Scientist: A phenylalanine sits out on the face of a β-sheet in this target, a minor tail protein from Streptomycetaceae, and the starting design, an 83-residue helical minibinder, lies across it.

Target sequence: MDRLPAALQPIRDREQALPREASIYHESPVRHTITFAWDAPDGVDDGLAVIVSSGALPVPAVGGHVAVHDHDVRVVAVRTSYTRSDDEGVPLLFTRVTVAAPE

Starting binder: SYVEEVVSEALGYAVAVAKLTSRAMKDGEDPEYVSELIKVVDKLVSKSVKLKKMVKNGASDEEIDELIEKINEAMEKAKEFLQ

Predicted structure:
């Protein structure tokens, strides 16, 4: 308690407010949204594809290649956010995969 | 059909908000704001899938109308974020 940095306390508070079942075991599938995007200079219209899954999807590694709509792209960045749905506490993952042309 | 139109519209909003969420994450925006966007995407998609299943399984008109109302609420929230 007295060792926890104040900046982290909100995380602990949110976790403590969850029903115990939501924290430990969840029978509902995890839901995962993956977006593939490019590093648009103005940051607008950077989305290339969106996948929403009723299960966690493998996330490609930075520096690797992945096919998006059957076209190879190079992975340059990956960021994932973790949260939970309001009404059932379902784990929600949202991943942005930034890609570039393979060459 | 009306259900197909509702689902199509809701998934359109889900894609738009997902793109906004992706950009917000890239830009390092407030984690609570990003979390709210993620929840809106989730509501739009999961309730739309549920609606299609309920119609296929012969759920009552009352159950269908109630779920459509929830989907409409999520779409209104999406509109607010996309302004």
């Amino acid at each position: 308690m007295d060792r926890l940095p104040a900046a982290l306390q909100p995380i602990r508070d949110r976790e403590q407010a969850l029903p115990r079942e939501a924290s430990i075991y969840h029978e509902s599938p995890v839901r995962h949204t993956i977006t593939f995007a490019w590093d648009a200079p103005d940051g607008v219209d950077d989305g290339l594809a969106v996948i929403v899954s009723s299960g966690a999807l493998p996330v490609p590694a930075v520096g690797g290649h992945v096919a998006v709509h059957d076209h190879d792209v190079r992975v340059v960045a990956v960021r994932t956010s973790y949260t939970r749905s309001d009404d059932e506490g379902v784990p929600l993952l949202f991943t942005r995969v930034t890609v570039a042309a393979p060459e | 059909s009306y259900v197909e139109e509702v689902v199509s519209e809701a998934l359109g909003y889900a894609v738009a908000v997902a793109k906004l969420t992706s950009r917000a994450m890239k830009d390092g925006e407030d984690p609570e704001y990003v979390s709210e966007l993620i929840k809106v995407v989730d509501k739009l998609v999961s309730k739309s899938v549920k609606l299609k299943k309920m119609v296929k399984n012969g759920a009552s008109d009352e159950e269908i109308d109630e779920l459509i109302e929830k989907i409409n609420e999520a779409m209104e929230k999406a509109k607010e974020f996309l302004q």

How does the binder sit?

Colleague: Its first two helices cover that phenylalanine, the target's F94, and reach the flanking loops. Every structure and outcome here is computed, and none is measured. Each round is compared with the template, the best design so far.

Scientist: The first substitution is I38Y. The binder's I38, on helix 2, rests against the target's T83, L92 and F94. What happens?

Colleague: It scores below the template. Y38 keeps only F94, so the long, flat ring probably fits this spot less well than a compact, branched side chain.

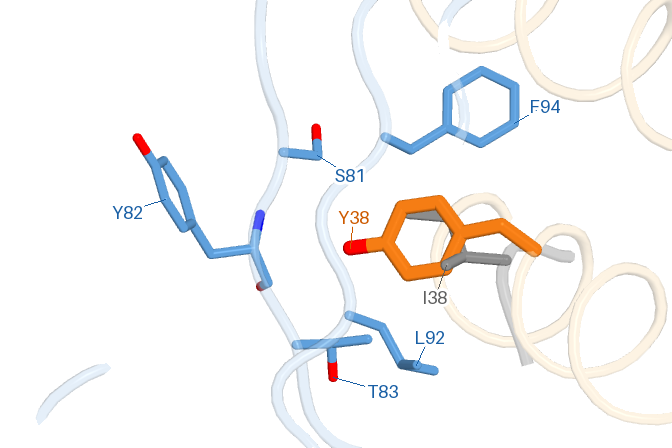
I38Y beside the target's T83, L92 and F94, with the old side chain gray, the new one orange and target residues blue. These views use one predicted model apiece and draw its polar contacts as dashes; the text goes by what most predictions agree on, which may be fewer bonds.

Scientist: Next come T21R and K39L. T21 on helix 1 touches the target's F94, and K39 on helix 2 forms a salt bridge with its D86.

Colleague: The pair falls far below, with no reliable placement on the target. Arginine may crowd F94, and leucine cannot pair with D86, but their effects can't be separated.

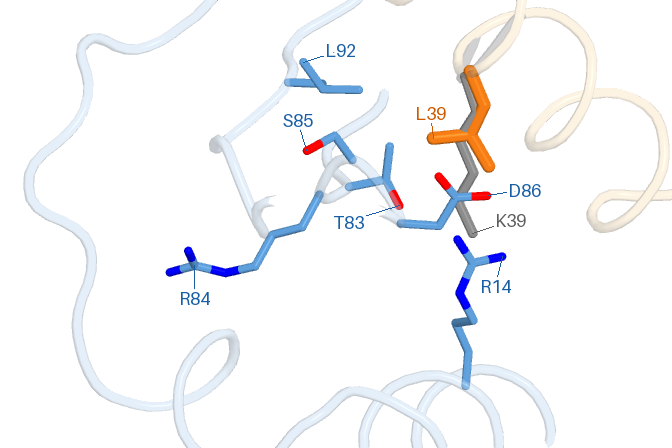
K39L near the target's T83, R84, S85 and D86.

Scientist: And T21I alone, at that same F94 contact?

Colleague: That scores below the template, again without a dependable pose. Both replacements are bigger than threonine, so space here may be tight.

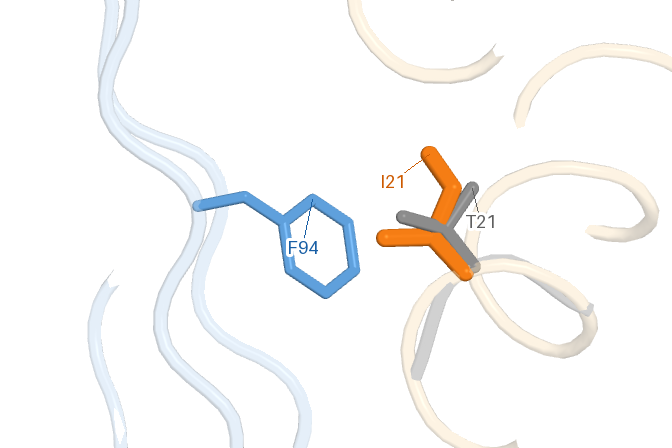
T21I beside the target's F94.

Scientist: What about S35A with V45I, both on helix 2? S35 hydrogen-bonds to the target's T83, and V45 meets its V52.

Colleague: They come out about level, so the template stays. A35 only grazes T83, while I45 still meets V52. The serine's hydrogen bond seems dispensable, unless isoleucine offsets its loss.

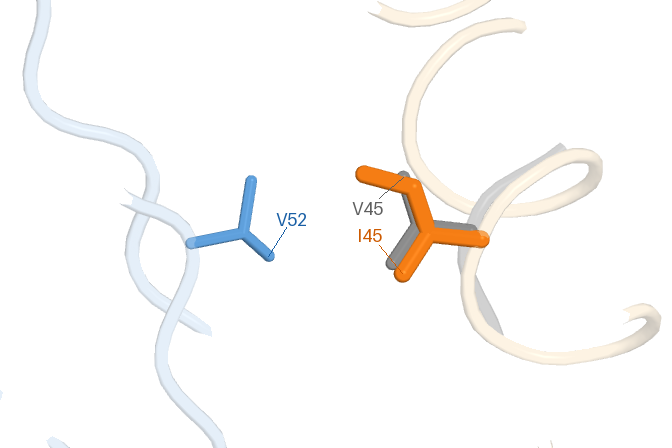
V45I beside the target's V52.

Scientist: Then V41H, on helix 2, where valine just brushes the target's T33?

Colleague: It scores above the template and replaces it. H41 hydrogen-bonds to T33 and lies against both T33 and F94, though the binder's S22 loses some packing with the target's R96. A polar ring plausibly suits a spot between a hydroxyl and an aromatic group.

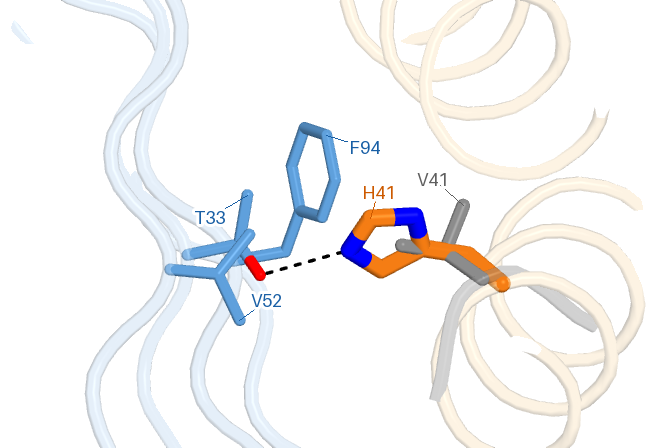
V41H among the target's T33, V52 and F94.

Scientist: Now E5R and H41I. E5 on helix 1 has no lasting target contact, and H41 bridges T33 and F94.

Colleague: This variant lands below the template. R5 stays clear of the target, while I41 keeps F94 but loses T33, and nearby contacts shift. Losing the hydrogen bond is the likelier cause, although it isn't isolated.

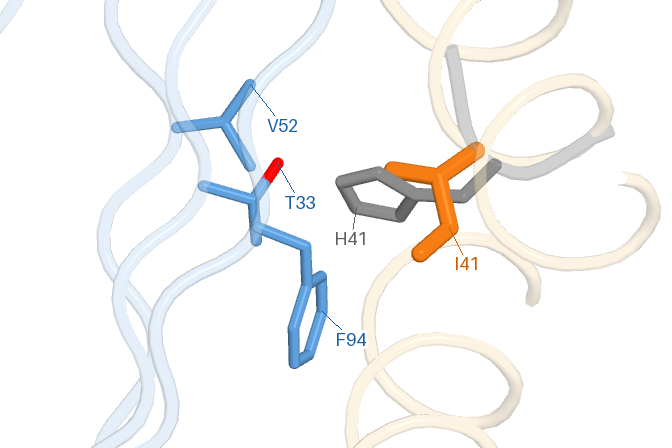
H41I among the target's T33, V52 and F94.

Scientist: R23 on helix 1 only skims the target's G43, D45, D46 and R96. How does R23F fare?

Colleague: It scores above, and F23 is carried forward with H41. The ring settles against D45. Steady packing may be worth more than a loose charge, and removing a positive charge near R96 could also help.

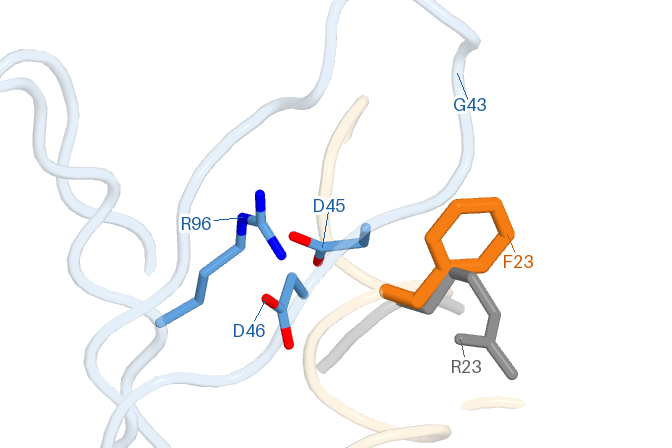
R23F near the target's G43, D45, D46 and R96.

Scientist: What does K39H do to the position that salt-bridges to the target's D86?

Colleague: The score is essentially unchanged, so lysine stays. H39 touches T83, S85 and D86 and hydrogen-bonds to the R84 backbone. The salt bridge goes, as do the binder's S35 and I38 contacts with T83, so gains and losses may cancel.

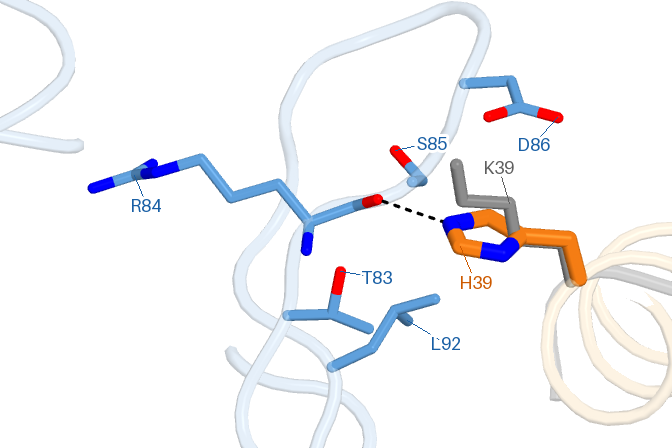
K39H along the target's T83, R84, S85 and D86.

Scientist: Suppose S35E comes with K39Q, changing the partners of the target's T83 and D86 together?

Colleague: Together they score above the template, and both are kept. E35 hydrogen-bonds to T83 and leans on it. Q39 hydrogen-bonds to the backbone of R84 and D86 and lies along S85 and D86. An amide suits exposed backbone, which may outweigh I38 slipping off T83 and L92 and the binder's D42 nearing the like-charged E88. Neither substitution can take sole credit.

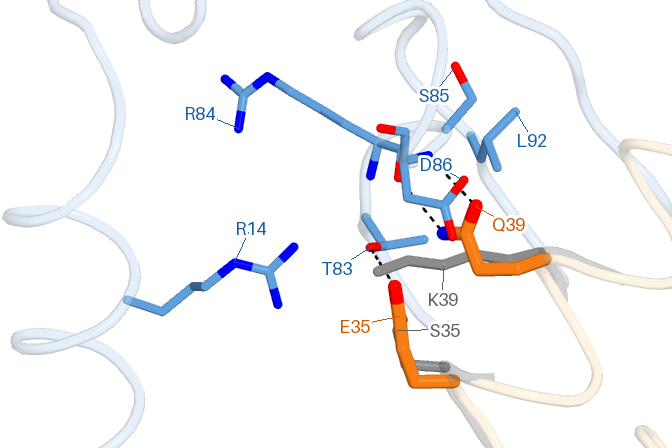
S35E and K39Q near the target's T83, R84, S85 and D86.

Scientist: Back on helix 1, we have A18R and K19S. A18 nestles against the target's V50 and F94, and K19 against G47 and V50.

Colleague: The result is far below the template, and no convincing complex forms in the prediction. Arginine probably overfills alanine's hydrophobic niche, though shortening K19 may contribute.

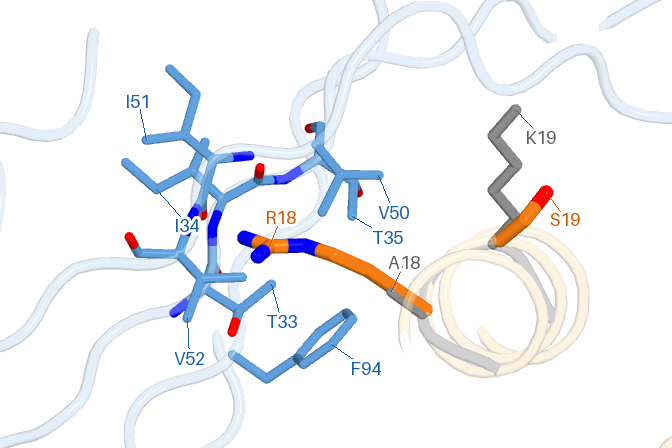
A18R and K19S, overlaid on the earlier design's pose, near the target's T35, V50 and F94.

Scientist: How about S22Y with M25E? S22 hydrogen-bonds to the target's T35 and R96. M25 lies across R79, T80, S81 and F94, with a backbone hydrogen bond to R79.

Colleague: They score far below. Y22 touches T35, A37 and R96 and hydrogen-bonds to T98, while E25 forms salt bridges with R79 and R96. Those apparently don't make up for serine's hydrogen bonds and methionine's broad packing, but either loss could dominate.

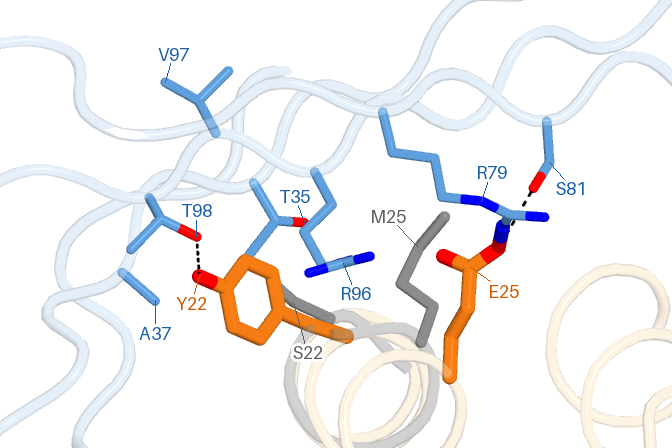
S22Y and M25E near the target's T35, A37, R79, R96 and T98.

Scientist: And E76A, on helix 3, where glutamate has no persistent target contact?

Colleague: It is roughly even with the template and isn't kept. Alanine makes no steady contact either.

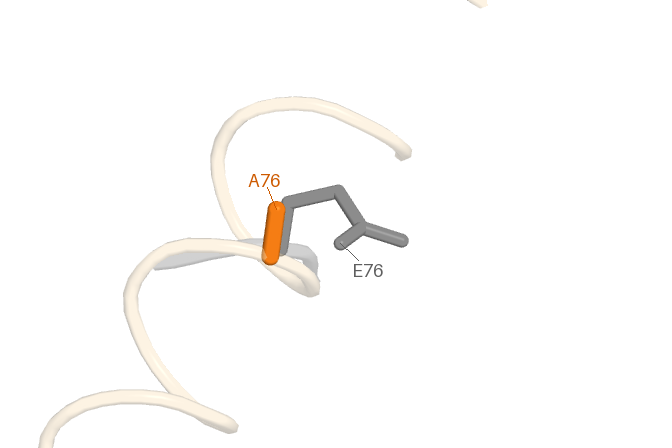
E76A, with no target residue close enough to draw.

Scientist: K26 on helix 1 now forms a salt bridge with the target's D39 and rests along R96. What does K26Y give?

Colleague: A score below the template. Y26 touches both and hydrogen-bonds to D39, but a neutral hydroxyl may be a poor substitute for lysine's charge.

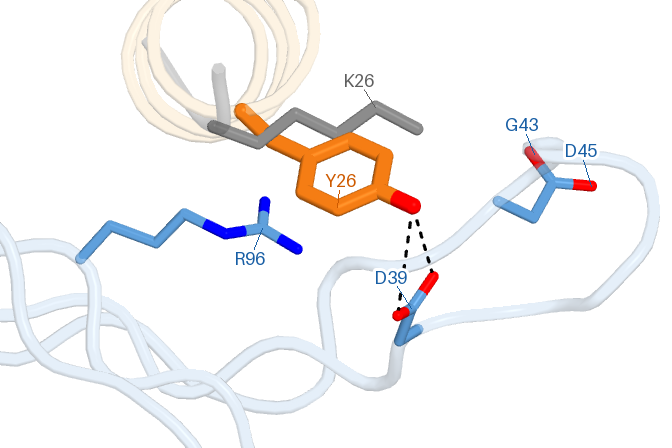
K26Y near the target's D39, G43, D45 and R96.

Scientist: Next are S22W and K43Y. S22 hydrogen-bonds to the target's T35 and R96, and K43 on helix 2 pairs with its D86.

Colleague: This combination scores below. W22 spreads over T35, A37, D39, D45, R96 and T98 and bonds to the V97 backbone, but serine's side-chain hydrogen bonds vanish. Y43 touches D87 and gives up the D86 salt bridge, while the binder's E35 sits near that acid. The lost polar pairings may outweigh the wider coverage.

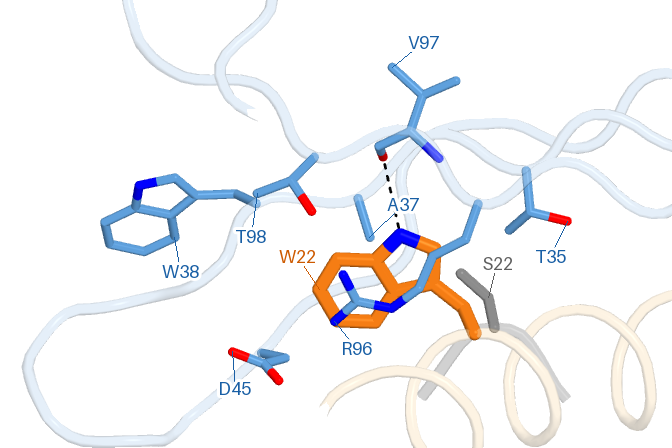
S22W among the target's T35, A37, D45, R96 and T98.

Scientist: What about K26H, in place of the lysine between the target's D39 and R96?

Colleague: Below the template as well. H26 hydrogen-bonds to D39 and touches R96, but histidine is mostly uncharged and forms no salt bridge here, which may be the cost.

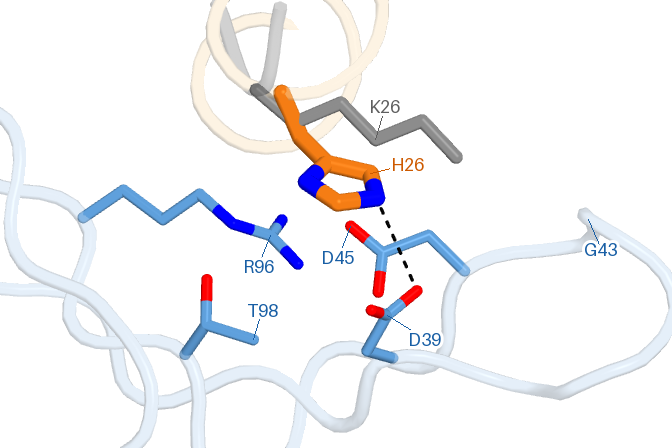
K26H near the target's D39, D45 and R96.

Scientist: Then N57D on helix 2, with E76A? Neither original residue holds a target contact.

Colleague: The score hardly moves, and the template stands. Both replacements also stay off the interface.

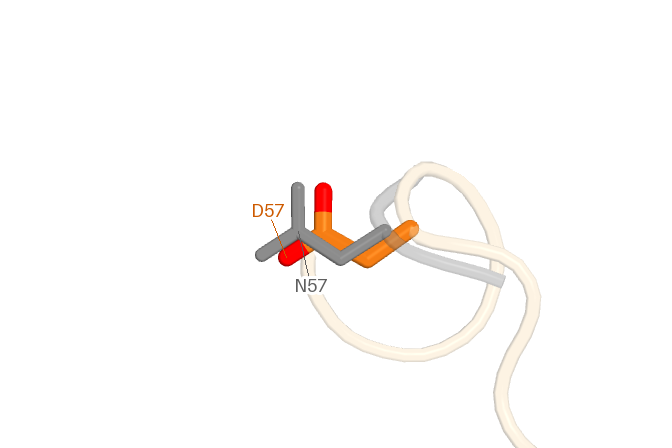
N57D, with no target residue near enough to show.

Scientist: K26R changes that partner of D39 and R96 to another positive residue. Where does it land?

Colleague: It scores below. R26 keeps the D39 salt bridge and adds a hydrogen bond to the G43 backbone, but its charge sits close to the target's R96. Lysine may be better at reaching D39 while avoiding that repulsion.

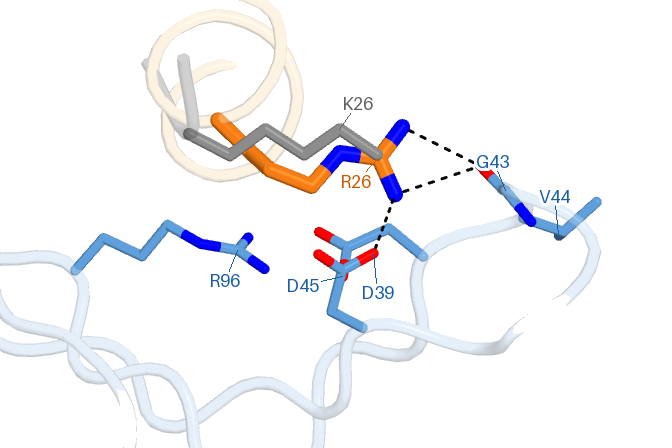
R26 replacing lysine near the target's D39, G43 and R96.

Scientist: And K26A, trimming the same side chain to a methyl group?

Colleague: It too comes in below the template. A26 still touches R96 but cannot reach D39, consistent with that salt bridge mattering.

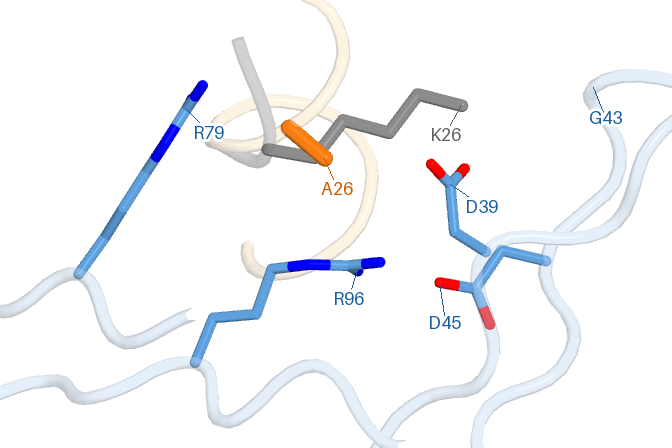
K26A near the target's D39, R79 and R96.

Scientist: What of Y13L on helix 1, with E76A? Neither Y13 nor E76 steadily touches the target.

Colleague: It scores on a par with the template and isn't adopted. The replacements make no lasting contacts. The binder's M25 loses its backbone hydrogen bond to R79, for no evident reason.

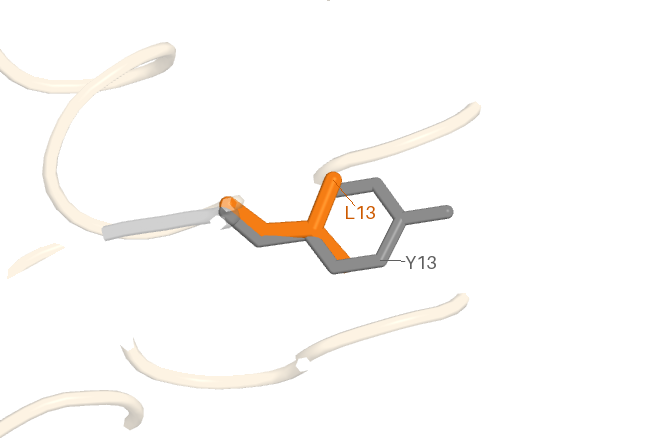
Y13L, with no target residue within drawing range.

Scientist: Which design is best overall?

Colleague: The one carrying R23F, S35E, K39Q and V41H. It scores far above the start, with a confidently predicted interface.

Final binder: SYVEEVVSEALGYAVAVAKLTSFAMKDGEDPEYVEELIQVHDKLVSKSVKLKKMVKNGASDEEIDELIEKINEAMEKAKEFLQ

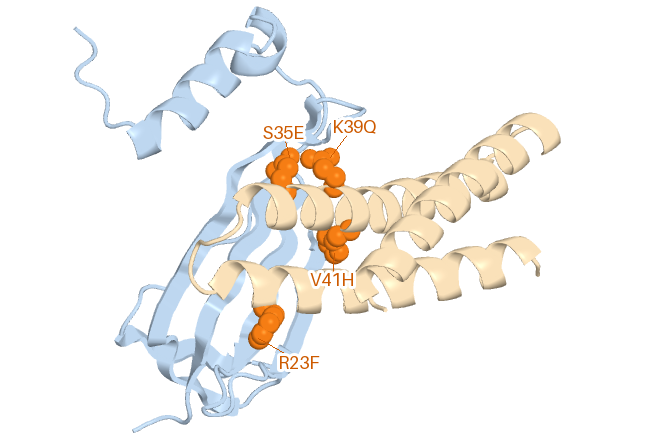
The final complex, with the target pale blue, the binder pale orange and the changed side chains as orange spheres.

Scientist: So what does this target want from a binder?

Colleague: The predictions favor a close fit around the target's F94: small residues at binder positions 18 and 21, methionine at 25, isoleucine at 38, and histidine at 41, which also hydrogen-bonds to T33. Valine or isoleucine at 45 covers V52.

Around that center, they favor serine at 22 for the target's T35 and R96, phenylalanine at 23 against D45, and lysine at 26 for D39. Along the target's T83 to D86, glutamate at 35 and glutamine at 39 do well as a pair. The binder's D42, K43 and K47 retain salt bridges to R31, D86 and D87, though none is tested alone.

The predictions argue against enlarging 21, putting tyrosine at 38 or replacing K26, even with arginine. Bulk at 18 or 22 and charge at 25 also look unfavorable, though that evidence comes from paired substitutions. Extra contacts don't reliably help when they displace a well-matched partner, and changes confined to positions off the interface make little difference.